# Designing a minibinder for FlbT

How can a small protein cover a helical surface where greasy side chains lie among amides, hydroxyls and charges? Burying carbon is favorable, but a polar group stripped of water needs a new partner. This is the problem posed by our target, the flagellar biosynthesis repressor FlbT from Hyphomicrobiales.

Target: MALKVELKPGEKLLVGNCIITNSDQRTRLYIDGRAPILREKDILTSDTAKTPAKRIYLAVQLMYIEDDISVAKDEYFALINDFTTAVPSSIEIVSQINNEILTGQLYKALKAAQRLIEYEQELVSHVSNRG

Starting binder: QRSSRSESREEAFEEARRWVRIFQRSLDTAFERLRSERDPDAKDFALHVIRFWLRIFLQSAEGFTDDEEIRREALERVREIAEEFKRRWKEFQQ

Predicted structure:
């Protein structure tokens, strides 16, 4: 089944080891295959992954892009150990990330890591609003 | 006051049961992957998940709550899971 992707003008799309940059018009693509695919808005870099949850996302992102869980395994476990120790209420989301990686569903693992980022933002917002 | 404390205890019991349920499901998934998977990196990841959950759950069970009944129940369940883990791990190494 082909994946349908619509790109805005100038939007970037990661496909496998390549980055496709759309030109000045909206474009519709149909992608058939097994390569990792990420939209520009879903890509984090070391410069943008500045919170613990974002670092977890970045580790999972690397596994997905490389189709290789070993490339970030040690970093991933160090990060989730620290995160769940600091934020015990996150165990259900972290469990979901682990389960998706265990079953080879790396894109779904990345989506679960996005939920962890959103949860982290909610927690930070609550603490900041005490004042 | 009594009503407030009773609600807090019920919430603590539910939280403990939720944690045990998450822990059990995660271990079952990891063991199924460990048994069925041929890729060494995937098996090693499953082992790390098992270690991660055992550490977290043992730490949580000991300091989970001030309520002695909830702590005792959680620790008993942890011991049952740990014994099952030892059995399954021994079988895997055969």
């Amino acid at each position: 089944m082909a994946l349908k992707v619509e790109l805005k003008p100038g939007e970037k799309l990661l496909v496998g080891n390549c980055i496709i940059t759309n030109s000045d018009q909206r474009t519709r693509l149909y992608i058939d295959g097994r390569a990792p695919i990420l939209r520009e808005k879903d890509i984090l870099t070391s410069d943008t992954a500045k919170t613990p949850a974002k670092r977890i996302y970045l580790a999972v992102q690397l596994m997905y892009i490389e189709d290789d869980i070993s490339v970030a395994k040690d970093e991933y476990f160090a990060l989730i150990n620290d995160f769940t120790t600091a934020v015990p209420s996150s165990i259900e989301i972290v469990s979901q990330i682990n389960n998706e990686i265990l079953t080879g569903q790396l894109y779904k693992a990345l989506k679960a890591a996005q939920r962890l980022i959103e949860y982290e933002q909610e927690l930070v917002s609550h603490v900041s609003n005490r004042g | 006051q009594r009503s407030s404390r009773s609600e807090s205890r019920e919430e603590a019991f539910e939280e403990a049961r939720r944690w045990v349920r998450i822990f059990q499901r995660s271990l079952d998934t990891a063991f199924e992957r460990l048994r069925s998977e041929r890729d060494p990196d995937a098996k090693d990841f499953a082992l790390h998940v098992i270690r991660f959950w055992l550490r977290i759950f043992l730490q949580s069970a000991e300091g989970f709550t001030d309520d002695e009944e909830i702590r005792r129940e959680a620790l008993e369940r942890v011991r049952e899971i740990a014994e099952e883990f030892k059995r399954r791990w021994k079988e895997f190494q055969q």

Every structure and outcome here is computed, and none is measured. Each step mutates the reference, meaning the best design so far. Residues mentioned up to position 63 are the binder's (8–33 on helix 1, 41–63 on helix 2); those from 68 upward are the target's.

## Step 1: W19->L, I22->Y, F45->K

Problem: W19 touches target P88 and I91, I22 touches I91 and E92, and F45 nestles among I69, K73, Y76, F77, I101 and L102. Is replacing all three a downgrade?

Solution: Yes, a large predicted one, with no reliable pose. Burying lysine's charge could be costly, though any of these mutations may contribute.

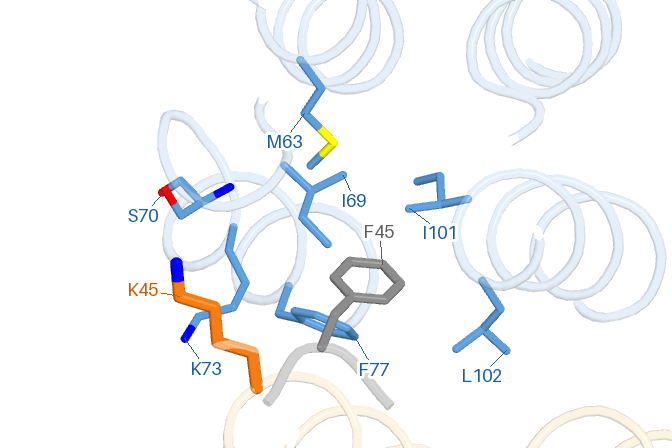
F45->K overlaid on the earlier pose near target I69, F77 and L102 (old side chain gray, new orange, target blue). Only one of the repeated predictions is pictured each time, with dashes for its possible hydrogen bonds; a bond that most other predictions lack is treated as absent in the text.

## Step 2: F52->V

Problem: F52 lies against target F77, I80, N81, T84 and V94. Weaker or stronger with valine?

Solution: Weaker, by prediction. Valine only grazes F77 and seems too short to fill the space.

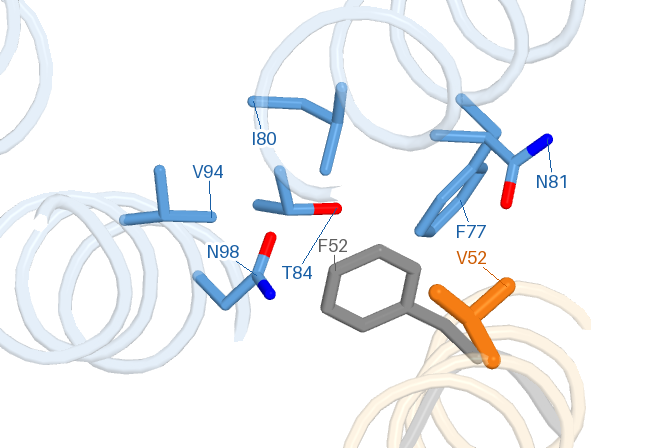
F52->V beside target F77, I80 and V94.

## Step 3: V49->S

Problem: V49 touches target F77, N98 and L102. Should we worry that serine might wreck binding?

Solution: No, predicted binding improves greatly, and we keep the mutation. Serine retains L102 and hydrogen-bonds to N98, probably satisfying an amide that valine could only cover.

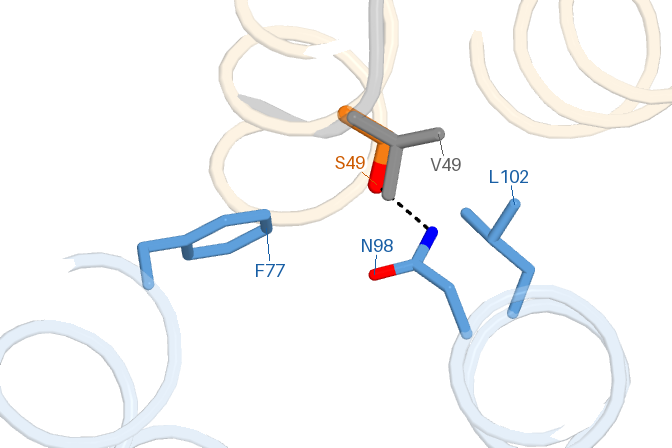
V49->S beside target F77, N98 and L102.

## Step 4: A42->M, H48->Q, W53->F

Problem: A42 grazes target I69, H48 touches F77, and W53 meets S95 and N98. Does this variant show enhanced affinity?

Solution: Yes, predicted affinity rises, and all three carry forward. M42 rests on I69, Q48 adds a hydrogen bond to D74, and F53 keeps tryptophan's partners. Their contributions cannot be separated.

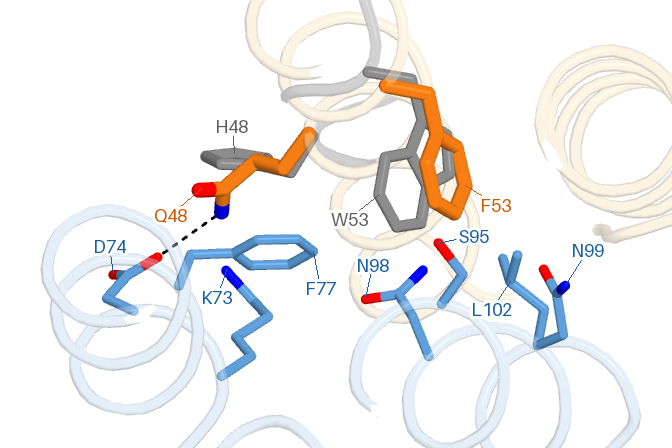
W53->F and H48->Q near target D74, F77, S95 and N98.

## Step 5: F45->H, S49->M, F52->E

Problem: Both phenylalanines fill largely hydrophobic patches, and S49 bonds to target N98. Do these mutations improve or spoil binding?

Solution: They spoil predicted binding badly, and the pose shifts. H45 keeps only K73 and E52 only F77, while M49 touches F77, I101 and L102 without bonding to N98. Lost burial and lost hydrogen bonding may both matter.

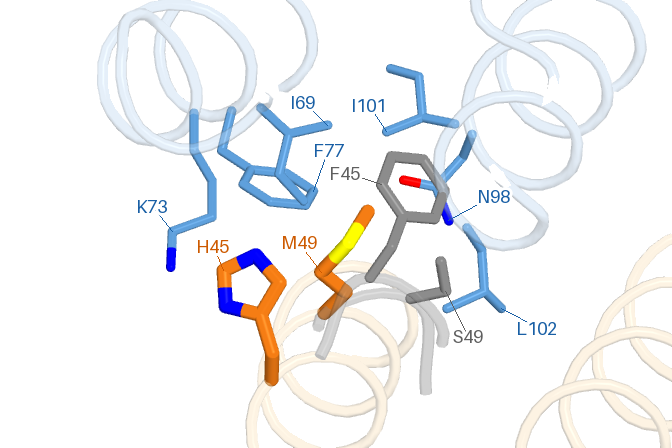
F45->H and S49->M near target K73, F77 and L102, with the old binder overlaid on the new pose.

## Step 6: I22->L, A30->Q, F45->L

Problem: I22 touches target E92, A30 touches L102, and F45 bridges the I69 and L102 regions. Should this variant count as a downgrade?

Solution: Yes, a severe one in the prediction. No dependable pose emerges, so contacts cannot tell us why.

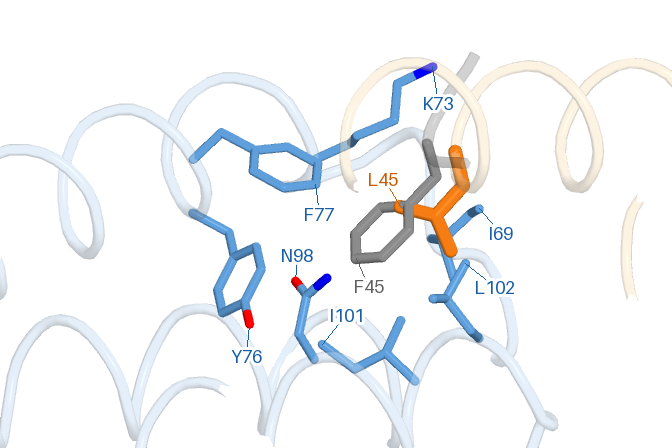
F45->L among target I69, Y76, F77 and I101.

## Step 7: T29->M

Problem: T29 leans on target L102. Weaker or stronger with methionine?

Solution: Neither, as modelled, so T29 stays. Methionine touches N99 instead, apparently an even trade.

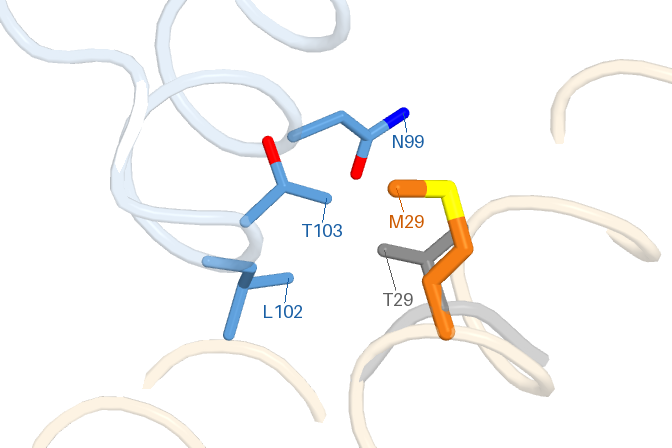
T29->M near target N99, L102 and T103.

## Step 8: I56->Q, Q59->H, G63->H

Problem: I56 touches target T84 and I91, while Q59 and G63 lack steady partners. Is there reason to fear for binding?

Solution: No, it is predicted to improve, and this becomes the reference. Q56 hydrogen-bonds to N81, T84 and T85, H59 bonds to the T85 backbone, and both histidines touch P88. Binder S60 gains a bond to the P88 backbone, though R55 loses its bond to N81. Together, the mutations seem to suit this polar edge.

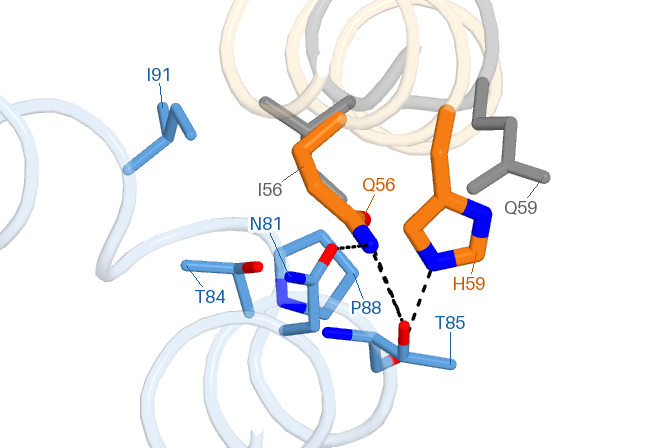
I56->Q and Q59->H beside target N81, T84, T85 and P88.

## Step 9: R18->M, D44->R, F45->L

Problem: R18 and D44 form salt bridges with target E92 and K73 respectively, and F45 fills its hydrophobic patch. Is affinity enhanced?

Solution: No, predicted affinity is greatly diminished. Both bridges vanish and L45 touches only K73, so charge pairing and packing probably share the blame.

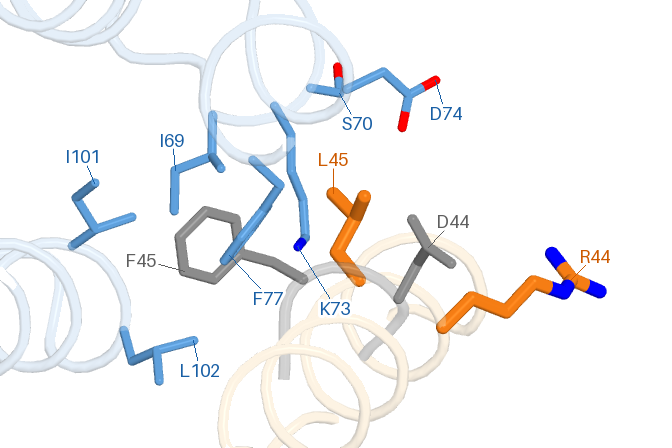
F45->L and D44->R near target K73, D74 and F77.

## Step 10: S26->G, F52->V, R55->E

Problem: S26 bonds to target N99, F52 spans the patch around I80 and V94, and R55 grazes N81. Is binding improved or spoiled?

Solution: Badly spoiled, in the prediction. G26 loses the hydrogen bond, V52 reaches only F77 and I80, and E55 finds no steady partner. Valine alone hurts in step 2, and the others may add to the cost.

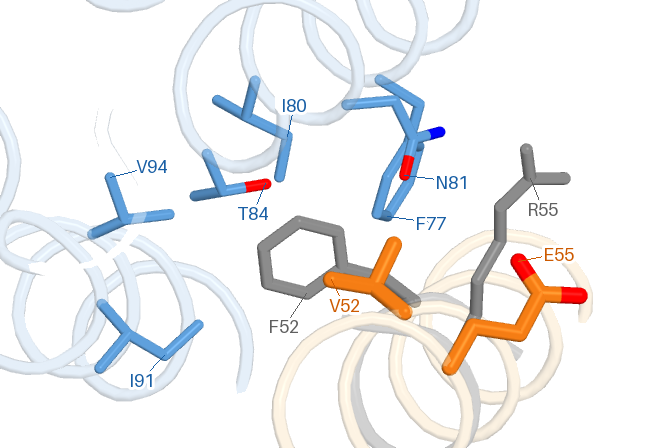
F52->V and R55->E near target F77, I80 and N81.

## Step 11: D41->E, Q48->Y, F53->Y

Problem: D41 touches target S70 and K73 near the like-charged D68, Q48 bonds to D74, and F53 meets S95 and N98. Is this a downgrade?

Solution: No, the predicted move is essentially lateral, and the reference stands. E41 keeps S70, Y48 keeps F77 but loses D74, and Y53 adds hydrogen bonds to N98 and N99. Gains and losses may cancel.

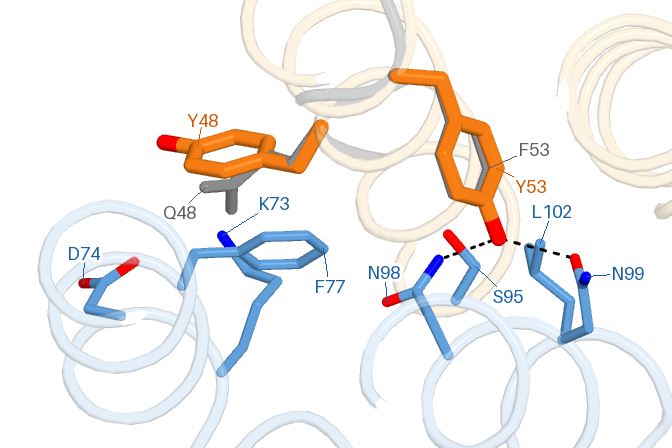
F53->Y and Q48->Y near target D74, F77, N98 and N99.

## Step 12: S8->T, F52->L, Q56->K

Problem: S8 has no steady partner, F52 packs broadly around target I80, and Q56 bonds to N81, T84 and T85. Weaker or stronger?

Solution: Weaker, as computed. T8 remains unengaged, L52 touches only I80, and K56 bonds to T85 and the N81 backbone while binder H59 loses T85. Thinner packing and a disturbed polar network are both plausible causes.

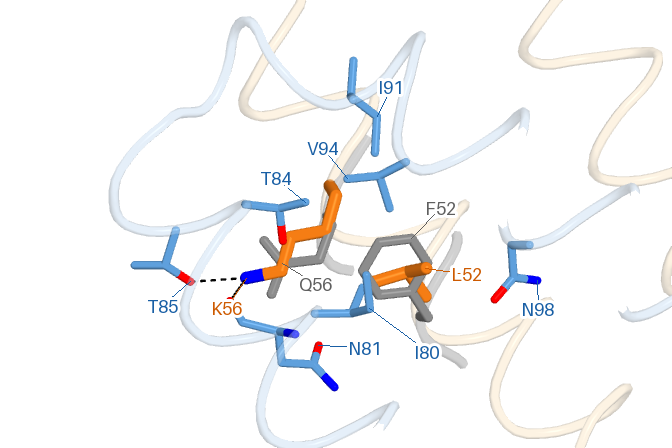
F52->L and Q56->K near target I80, N81 and T85.

## Step 13: F57->Q

Problem: F57 covers target I91 and S95. Should glutamine worry us?

Solution: Yes, predicted binding worsens sharply. Q57 makes no lasting contact, and binder Q56 and S60 lose their respective bonds to T85 and P88. The ring probably both covers I91 and steadies its neighbors.

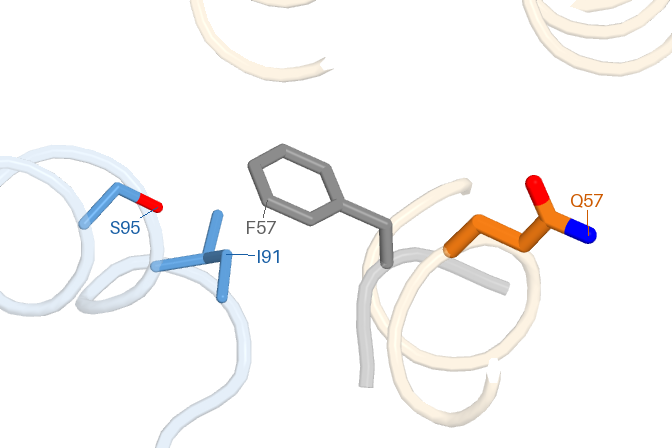
F57->Q beside target I91 and S95.

## Step 14: I22->A, F52->L, F57->H

Problem: I22 touches target E92, while F52 and F57 both meet I91, among other partners. Does affinity rise?

Solution: No, predicted affinity falls. A22 and H57 disengage, L52 keeps only T84 and I91, and binder R18 loses its salt bridge. Reduced hydrophobic coverage is a likely cause.

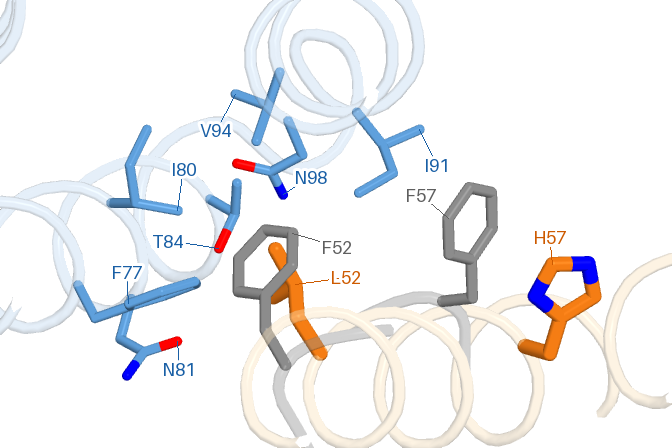
F52->L and F57->H near target F77, T84 and I91.

## Step 15: A46->F, Q56->Y, H59->Q

Problem: A46 grazes target L102, while Q56 and H59 both bond to T85. Do these mutations help or harm?

Solution: They harm predicted binding. F46 meets L102, and Y56 touches T84 and I91 and bonds to the P88 backbone, but Q59 disengages. The new packing apparently cannot repay the lost hydrogen bonds.

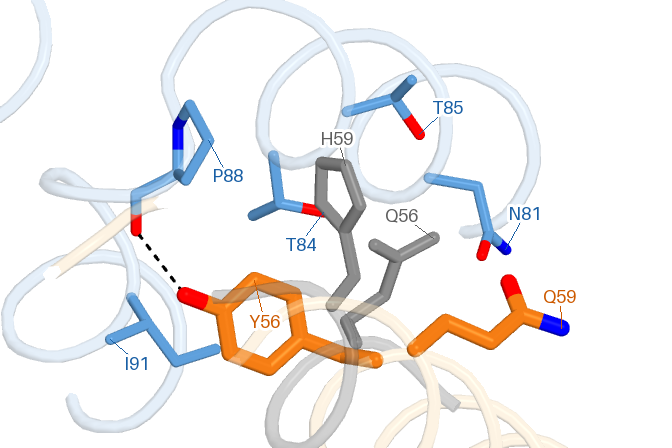
Q56->Y and H59->Q near target T84, T85 and P88.

## Step 16: A46->D, Q56->Y, F57->V

Problem: A46 skims target L102, Q56 bonds along the polar edge, and F57 covers I91 and S95. Should we call this variant a downgrade?

Solution: Yes, a large predicted one. D46 still only skims L102, Y56 again bonds to the P88 backbone, and V57 loses contact. Step 13 makes the missing ring a suspect, though it is not isolated here.

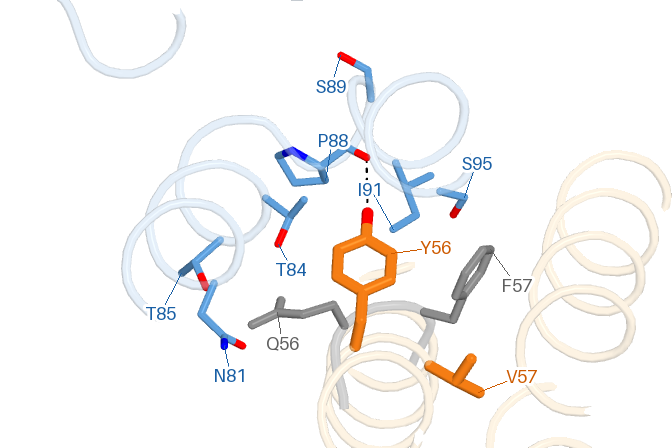
Q56->Y and F57->V near target P88, I91 and S95.

## Step 17: H63->Y

Problem: H63 rests on target P88. Weaker or stronger with tyrosine?

Solution: Neither, by prediction, so H63 stays. Tyrosine also rests on P88, suggesting that either ring serves.

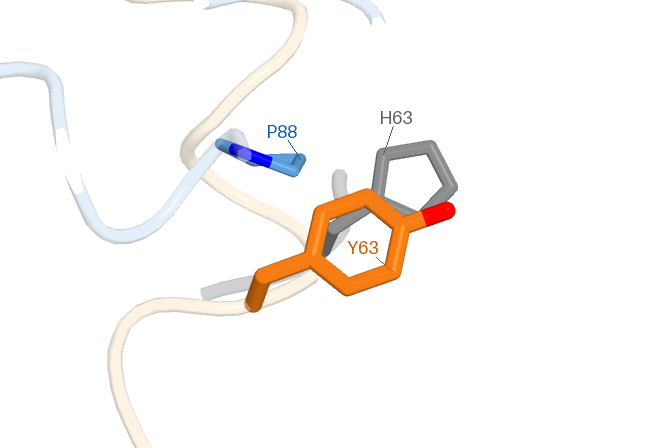
H63->Y beside target P88.

## Step 18: S26->H, F45->T, F53->L

Problem: S26 bonds to target N99, F45 fills the patch around Y76 and I101, and F53 meets S95 and N98. Should we fear wrecked binding?

Solution: No, predicted binding is about unchanged, and the reference stands. T45 keeps only F77 and L53 merely grazes S95, but H26 hydrogen-bonds to S95. Binder T29 also bonds to N99, and D41 forms a salt bridge with K73. These polar gains may offset the lost packing.

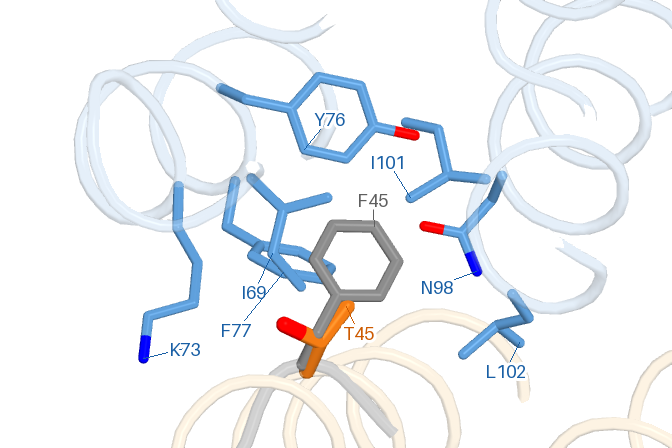
F45->T among target I69, K73, F77 and L102.

## Step 19: H59->Y

Problem: H59 touches target T85 and P88 and bonds to the T85 backbone. Does tyrosine enhance affinity?

Solution: No, predicted affinity is comparable, and H59 stays. Tyrosine reproduces those contacts, probably because it too combines a ring with a hydrogen-bond donor.

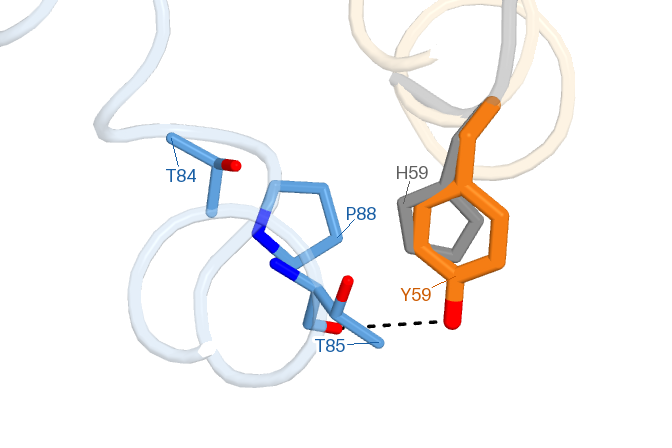
H59->Y beside target T84, T85 and P88.

## The resulting design and what FlbT wants

The best design comes from step 8 and is predicted to be far better than the start. It carries A42->M, H48->Q, V49->S, W53->F, I56->Q, Q59->H and G63->H.

Final binder: QRSSRSESREEAFEEARRWVRIFQRSLDTAFERLRSERDPDMKDFALQSIRFFLRQFLHSAEHFTDDEEIRREALERVREIAEEFKRRWKEFQQ

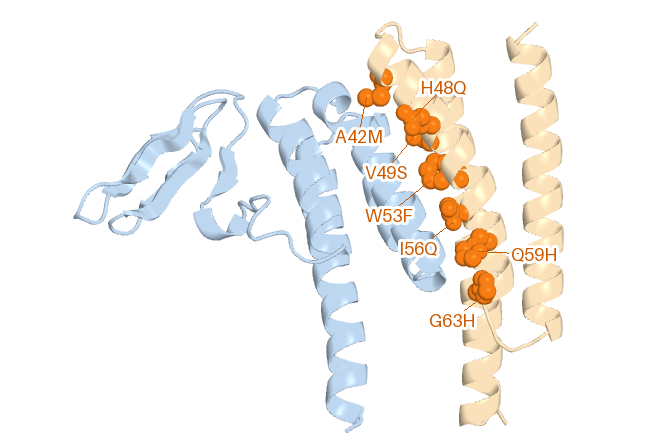
The final complex, with the target pale blue, the binder pale orange and mutated side chains as orange spheres.

The predictions favor an interface carried by helix 2, with phenylalanine at 52 against the target's I80 and V94 patch and at 57 over I91. Replacing either alone hurts. Phenylalanine is also the safer choice at 45, although it is never mutated alone and one variant with threonine there holds level.

Around these rings, the predictions favor polar side chains with partners, most clearly serine at 49 facing target N98. Glutamine at 48 facing D74, methionine at 42 against I69, and glutamine at 56 facing N81, T84 and T85 each belong to a favorable combination. Positions 59 and 63 accept histidine or tyrosine beside P88.

They generally disfavor shrinking the rings at 52 and 57, putting charges into hydrophobic patches, and trading the hydrogen bonds around target T85 for bulk.